# Editing a minibinder against a heme NO binding protein

The starting design is a 65-residue, three-helix minibinder that lays its second and third helices, and the loop between them, against a heme NO binding protein from Raineya orbicola. Every structure and binding effect described here comes from computation, not experiment.

Target sequence, possibly one domain of the protein: MHGTIHYCLEETIIHKYGREKWQECLKAFNLPPNHSFITQIKEDIDEALTIDFIFKSAEILGISLQQLFDDFGIYWCTEYAPKLYSAFYKGANTTKDMVLKLTKIHEMFGKIRETAQPPRFEYKELAPNKYEVEYISQRKLFDLYISLVKGLDVYFNNQIHIEKISENKAIMTFSHY

Starting design: MTEKQREALRLLREVIEEAEELGNDELVFMAAAIQEAIRDYYTDDELEEQIEFLREFLDRLRRAR

Predicted starting complex, target first:
Amino acid sequence: MHGTIHYCLEETIIHKYGREKWQECLKAFNLPPNHSFITQIKEDIDEALTIDFIFKSAEILGISLQQLFDDFGIYWCTEYAPKLYSAFYKGANTTKDMVLKLTKIHEMFGKIRETAQPPRFEYKELAPNKYEVEYISQRKLFDLYISLVKGLDVYFNNQIHIEKISENKAIMTFSHY
Amino acid sequence: MTEKQREALRLLREVIEEAEELGNDELVFMAAAIQEAIRDYYTDDELEEQIEFLREFLDRLRRAR
């Protein structure tokens, strides 16, 4: 995982739960109270360490892991990404547009960085408004991906339906396409 | 080009330079995509918002160095 995600999680927790709670999360992870993940923006961080930090943070905040994923997805997709990734938002009119664009962006970065990174997702069009997605990488991050798609739908308000059918597969039904 | 377009392009060039020094290829790609779109797809209000964001973002990146 890229260090950008950790910085966005930092901002999510500070914005929604406050700096005092963020400092408690840092302490639980044995980090100094002034630590900021912006200094790790260039580093690929082990996905297992990312998941562990998110789990510990959810415990400190007194919320479920899924709620923290959803809070992150909303903040990332409605506050942070529309400004940092504004060019991709301007070409998108629906949640489906963005989901398909993110797939292509992910594939492009896999090719640029090192072709040793496998594709994270496979998509199967079942109908123009219905897709099966399979998560191929570390399966524990699939719930985070689903929360990002839900966050995109908060931005576009297309009332998508997502049905998880296994730990690594879901069916997404788009109301606007 | 307008003055806001020139300022946004200048800030994006600075972001790309910082991102290259950081080794952040995703940030380079994102900034370059905005540069490609800036002339045709951004209103003056959107350019002002982008400029304000880029200034703050650069400041945070530089303080992290």

On binder helix 2, E26, F29, M30 and A33 cover a largely hydrophobic target patch around Y85, F88 and F109. Binder Y42 and Q50 hydrogen-bond to target S86, and binder F53 and F57 rest on target L84. Salt bridges join binder E46 and R60 to target K90 and E11, respectively. Each mutant edits the best binder so far, called the parent.

## 1. L22->I/V28->T

What does L22->I/V28->T do to the strength of the complex? It is predicted to weaken it. Binder L22 only grazes target I41 and K42, and binder V28 has no lasting contact. The mutant cannot be placed reliably, and these sparse contacts do not explain the loss.

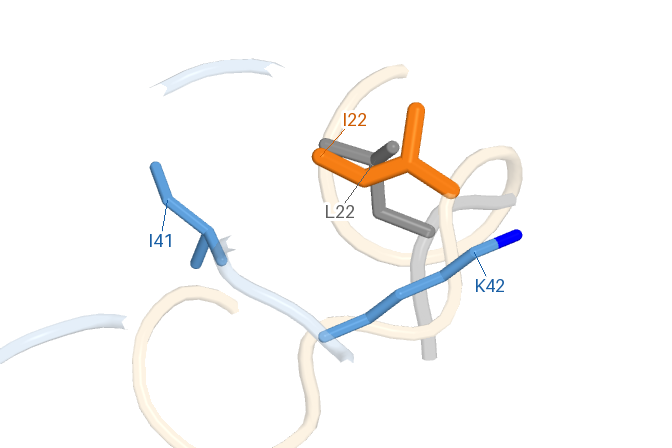
L22->I near target I41 and K42, with the old side chain gray, the new one orange and target residues blue. Throughout, dashed lines are the polar contacts of just the one model drawn; the description keeps to bonds found in a majority of the models.

## 2. F57->Y

Does the F57->Y mutant bind more tightly than the parent? No, predicted binding is weaker. Binder F57, on helix 3, lies against target L84. The tyrosine's position is uncertain, but its added hydroxyl may be costly to bury beside a leucine.

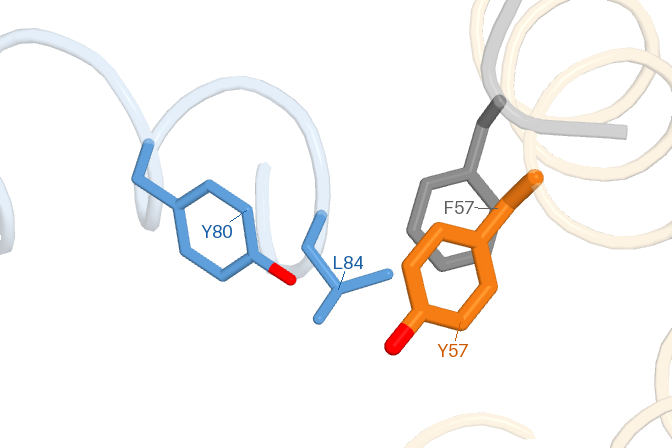
F57->Y beside target Y80 and L84.

## 3. F29->L/R39->E

Would F29->L/R39->E be a step backward? Yes, computed binding worsens. Binder F29 nestles among target F88, I105, M108 and F109, while binder R39 has no regular partner. One edit shrinks a hydrophobic side chain and the other reverses a charge, and with no dependable model of the mutant complex, neither can be singled out.

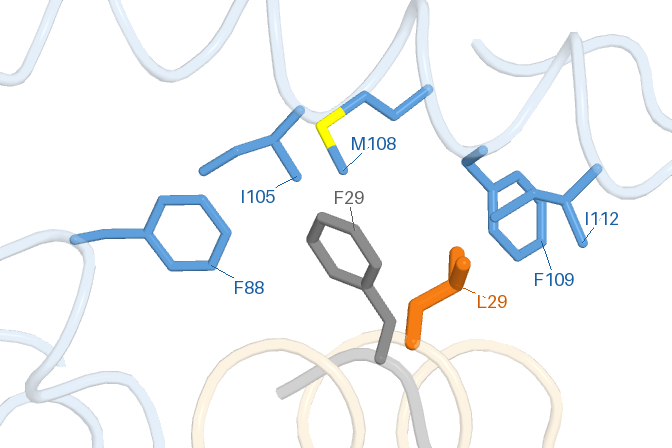
F29->L among target F88, I105, M108, F109 and I112.

## 4. R60->M/L61->I

How should R60->M/L61->I affect complex formation? It is predicted to be disfavoured. On helix 3, R60 pairs with target E11 and L61 brushes target I38. The new contacts are unclear, but uncharged methionine cannot keep the salt bridge, which may contribute.

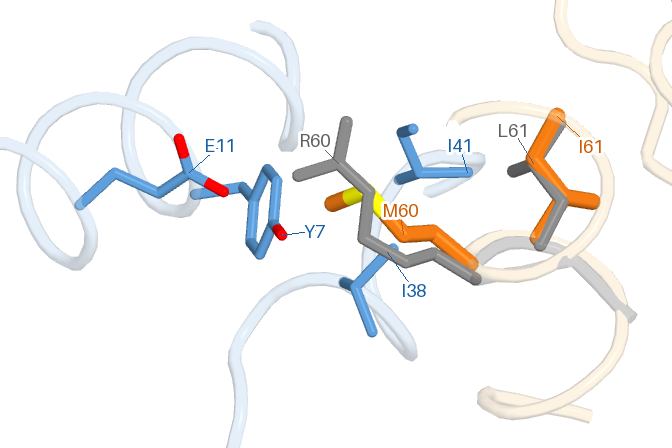
R60->M/L61->I overlaid on the parent's pose, near target Y7, E11 and I38.

## 5. Y41->L/F53->Y

Is Y41->L/F53->Y an improvement in binding? No, it is a predicted regression. Binder Y41, in the loop, hydrogen-bonds through its backbone to target K90, and binder F53 leans on target K83 and L84. The mutant finds no convincing fit, leaving the cause open.

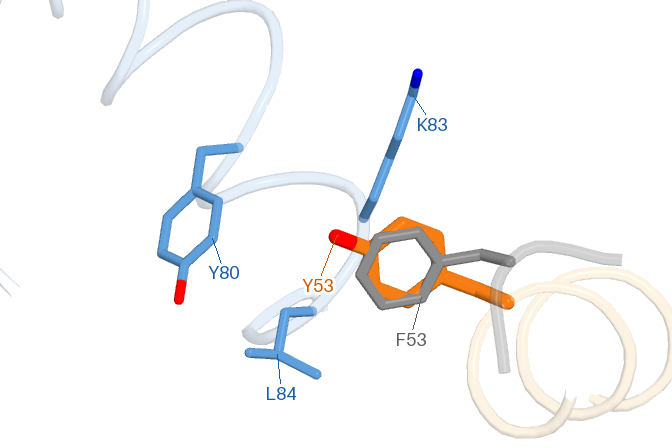
F53->Y beside target Y80, K83 and L84.

## 6. Y41->L/R65->Q

What does Y41->L/R65->Q do to the complex? It strengthens it in the model, and this mutant becomes the parent. Binder L41 keeps the hydrogen bond to target K90, which uses the backbone and so needs no tyrosine ring. At the binder's tail, Q65 lightly meets target T39, where R65 had no stable contact. These small differences do not show which edit helps.

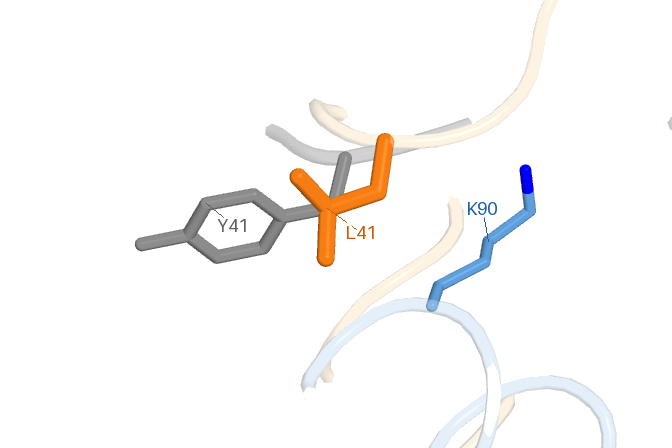
Y41->L beside target K90.

## 7. E26->F/M30->I

Does E26->F/M30->I tighten binding? No, it is predicted to be far weaker. On helix 2, E26 sits against target F109 and M30 against target L84 and Y85. No trustworthy arrangement emerges for the mutant. A bulky ring and a branched chain may fit poorly where two flexible side chains lay.

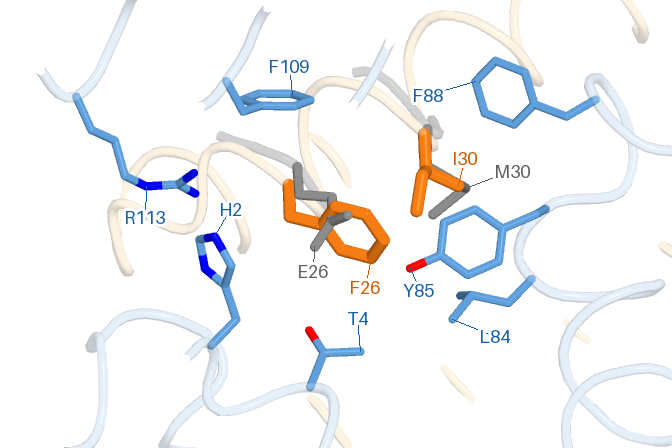
E26->F/M30->I overlaid on the parent's pose, near target L84, Y85, F88 and F109.

## 8. R60->K/A64->S

Would R60->K/A64->S set the binder back? Yes, modelled binding worsens. Binder R60 lies along target Y7 and pairs with target E11, while binder A64 skims target I38 and T39. Lysine keeps the charge but lacks arginine's flat guanidinium group, which may matter beside a ring. The new geometry is unresolved, and the serine could also contribute.

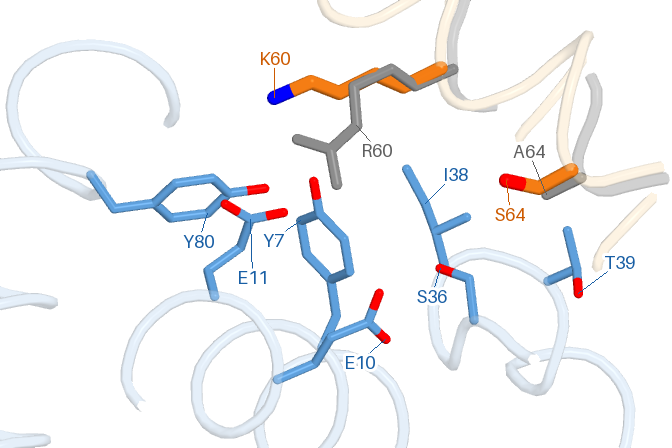
R60->K/A64->S near target Y7, E11, I38 and T39.

## 9. E46->K

What is the forecast for complex formation with E46->K? It is predicted to be strongly disfavoured. Binder E46, early in helix 3, forms a salt bridge with target K90. Although the mutant's placement is uncertain, this lone edit probably turns an attraction into repulsion between two lysines.

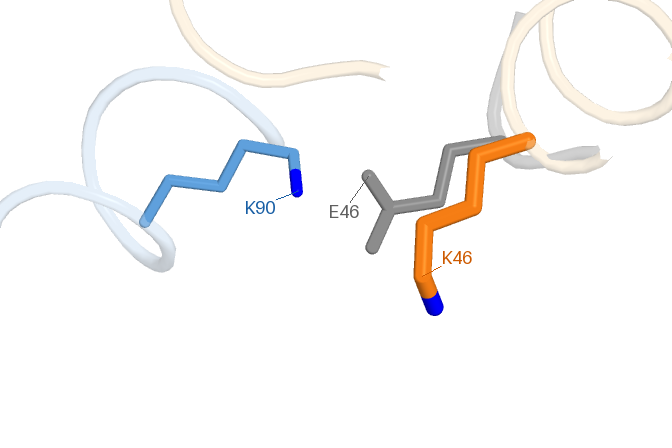
E46->K overlaid on the parent's pose, beside target K90.

## 10. E26->Y/F53->Y

Does E26->Y/F53->Y improve binding? No, it is a large computed regression, with no reliable bound structure. In the parent, E26 contacts target F109 and F53 contacts target Y80, K83 and L84. A second heavy loss with a ring at binder position 26 suggests that aromatics suit it poorly, though neither was tried alone.

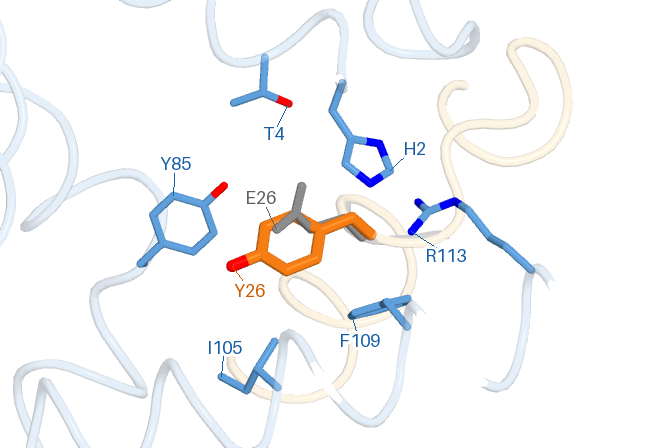
E26->Y overlaid on the parent's pose, near target Y85, F109 and R113.

## 11. L22->I/F53->Y

How does L22->I/F53->Y change the strength of the complex? It is predicted to strengthen it, and both edits carry forward. On helix 1, I22 makes a backbone hydrogen bond to target K42, which L22 hardly reached. Binder Y53 stays on target K83 and L84 but leaves Y80.

Elsewhere, binder E26 gains contact with target L84 and Y85, and binder L41 with target K90. Binder N24, Y42 and F57 lose their packing against target I41, S86 and I38, respectively. Both edits appeared earlier in losing pairs, so the gain may reflect a resettling of the interface that depends on context.

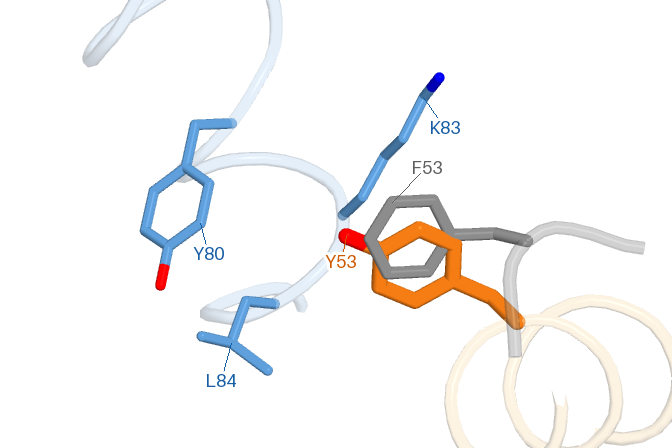
F53->Y with target Y80, K83 and L84.

## 12. I22->K/A64->G

Does I22->K/A64->G bind more tightly than the parent? No, computed binding is much weaker, and the docking is uncertain. Binder I22 bonds to target K42, and binder A64 just reaches target I38 and T39. The new lysine may repel target K42, and glycine may fray the end of helix 3.

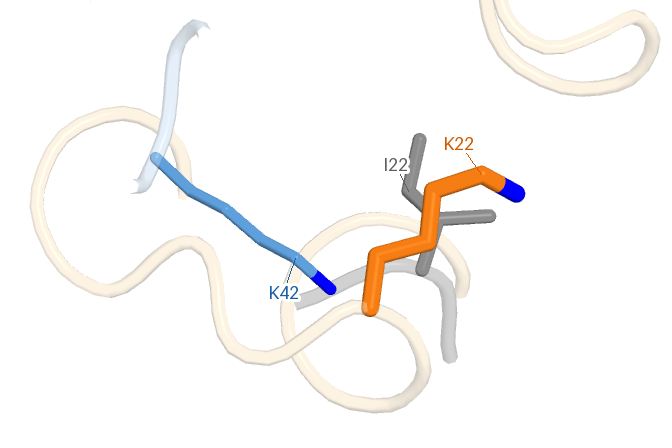
I22->K overlaid on the parent's pose, beside target K42.

## 13. F29->H/L61->R

Is F29->H/L61->R a step backward? Yes, predicted binding worsens sharply. Binder F29 contacts target F88, I105, M108, F109 and I112, and binder L61 rests on target I38. The new contacts cannot be assigned, but both edits bring polar groups to greasy surfaces, where shedding water is probably costly.

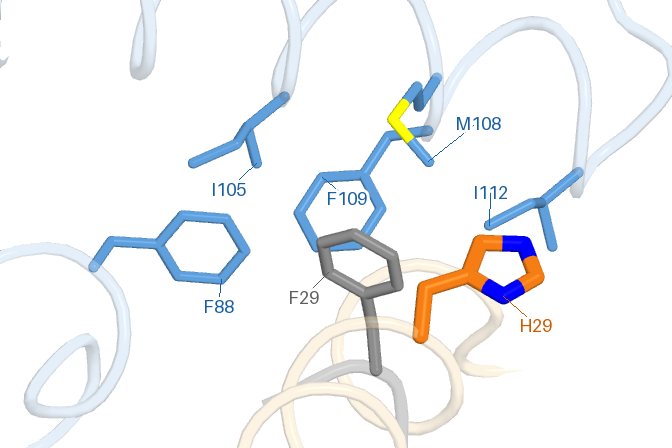
F29->H overlaid on the parent's pose, among target F88, I105, M108, F109 and I112.

## 14. F29->L

How should F29->L alone affect complex formation? It is predicted to be favoured, and this mutant becomes the parent. Leucine keeps target M108, F109 and I112 while giving up F88 and I105, and binder E26 gains contact with target Y80. A smaller hydrophobic side chain may let helix 2 seat better. The loss in mutant 3 may therefore stem from R39->E or from its different parent.

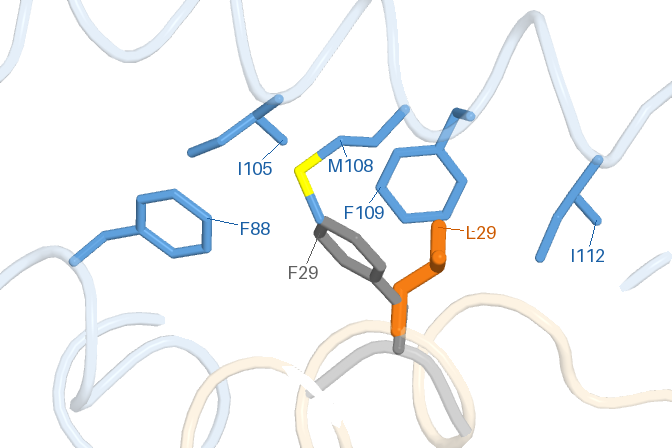
F29->L with target F88, I105, M108, F109 and I112.

## 15. D25->A/E26->S

Does D25->A/E26->S represent an improvement? No, it is a severe predicted regression. On helix 2, D25 lies against target F109 and I112 and forms a salt bridge with R113. Binder E26 hydrogen-bonds to target Y80 and Y85 and touches L84 and F109. The mutant has no clear binding mode, and removing both carboxylates probably dismantles much of this network.

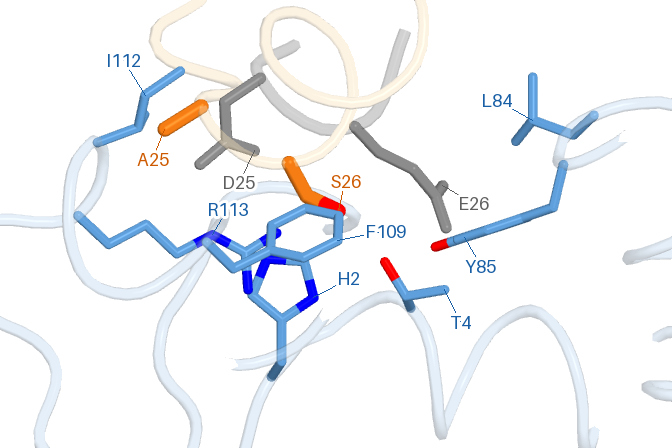
D25->A/E26->S overlaid on the parent's pose, near target Y85, F109, I112 and R113.

## 16. E3->P/D25->A

What does E3->P/D25->A do to the complex? It is expected to weaken it greatly, and the model cannot settle on a fit. Binder E3 has no persistent target contact, so losing the bridge from D25 to target R113 is the likelier cause. Proline could also disturb helix 1.

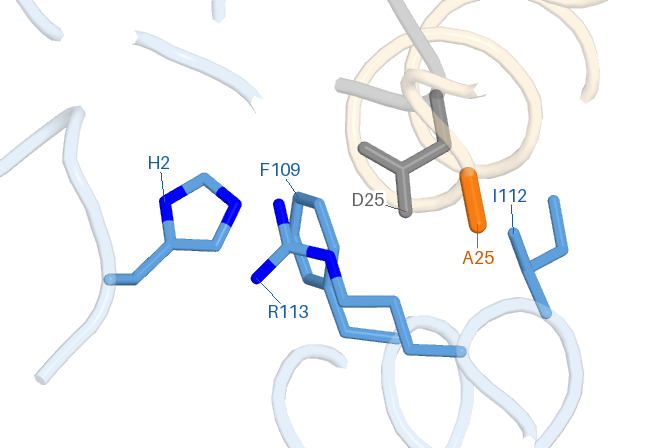
D25->A overlaid on the parent's pose, near target F109, I112 and R113.

## 17. D25->E

Does the D25->E mutant hold the target more tightly? No, predicted binding is far weaker. Glutamate keeps the charge but adds a methylene group. Its position is undetermined, yet the result suggests that aspartate's short reach is needed to meet target R113 while fitting against F109 and I112.

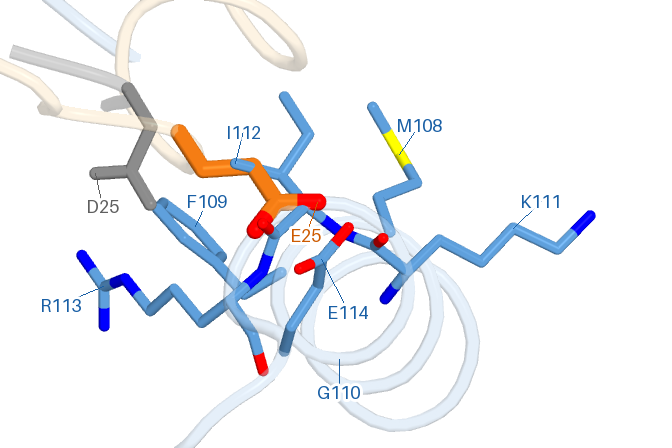
D25->E overlaid on the parent's pose, near target F109, I112 and R113.

## 18. E26->S/M30->G

Would E26->S/M30->G be a step backward? Yes, computed binding worsens. Binder S26 keeps the hydrogen bond to target Y85 but loses the one to Y80, along with glutamate's packing. Binder G30 only grazes target L84, Y85 and F88, which methionine covered. Binder I22 loses its bond to target K42, and binder D25 and L29 part from target I112.

New links appear: a hydrogen bond from binder N24 to target T4, contact between binder L27 and target L84, and a salt bridge from binder E49 to target K83. They apparently do not compensate.

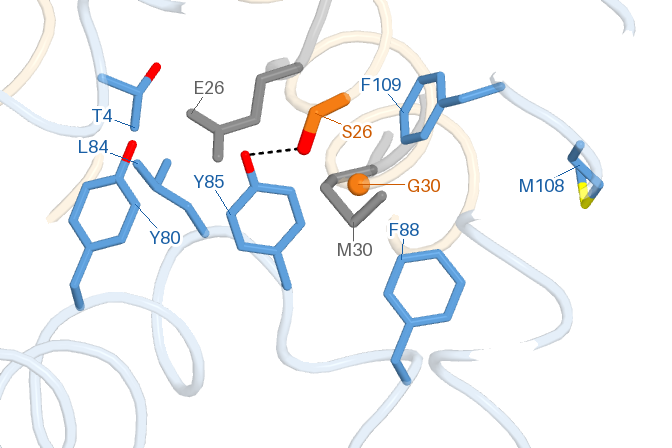
E26->S/M30->G near target Y80, L84, Y85 and F88.

## What does this target want from a binder?

The best design is mutant 14, which carries L22->I/F29->L/Y41->L/F53->Y/R65->Q. Its interface is modelled with confidence, and it is predicted to bind far better than the start.

Final design: MTEKQREALRLLREVIEEAEEIGNDELVLMAAAIQEAIRDLYTDDELEEQIEYLREFLDRLRRAQ

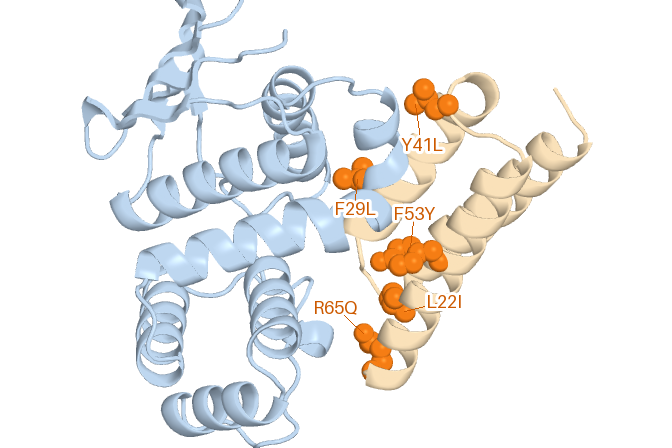
The final complex, with the target pale blue, the binder pale orange and side chains that differ from the start as orange spheres.

On binder helix 2, the predictions favour two acids beside a hydrophobic strip. Aspartate at 25 pairs with target R113, and glutamate at 26 reaches target Y80 and Y85. Leucine at 29 suits target M108, F109 and I112, while binder M30 and A33 cover the surface around target F88.

In the loop and helix 3, they favour an acid at 46 for target K90 and, less certainly, arginine at 60, which ends up hydrogen-bonded to target Y7. Binder Y53 and F57 supply rings for target Y80, K83 and L84, and binder L61 covers target I38. Binder Y42 and Q50 hydrogen-bond around target S86, though neither was edited.

Single edits argue against lengthening binder D25, reversing the charge of E46 or adding a hydroxyl to F57. Paired edits suggest, more tentatively, that predicted binding also suffers from alanine at 25, aromatics or serine at 26, polar groups at 29 or 61, lysine at 22, and glycine at 30 or 64.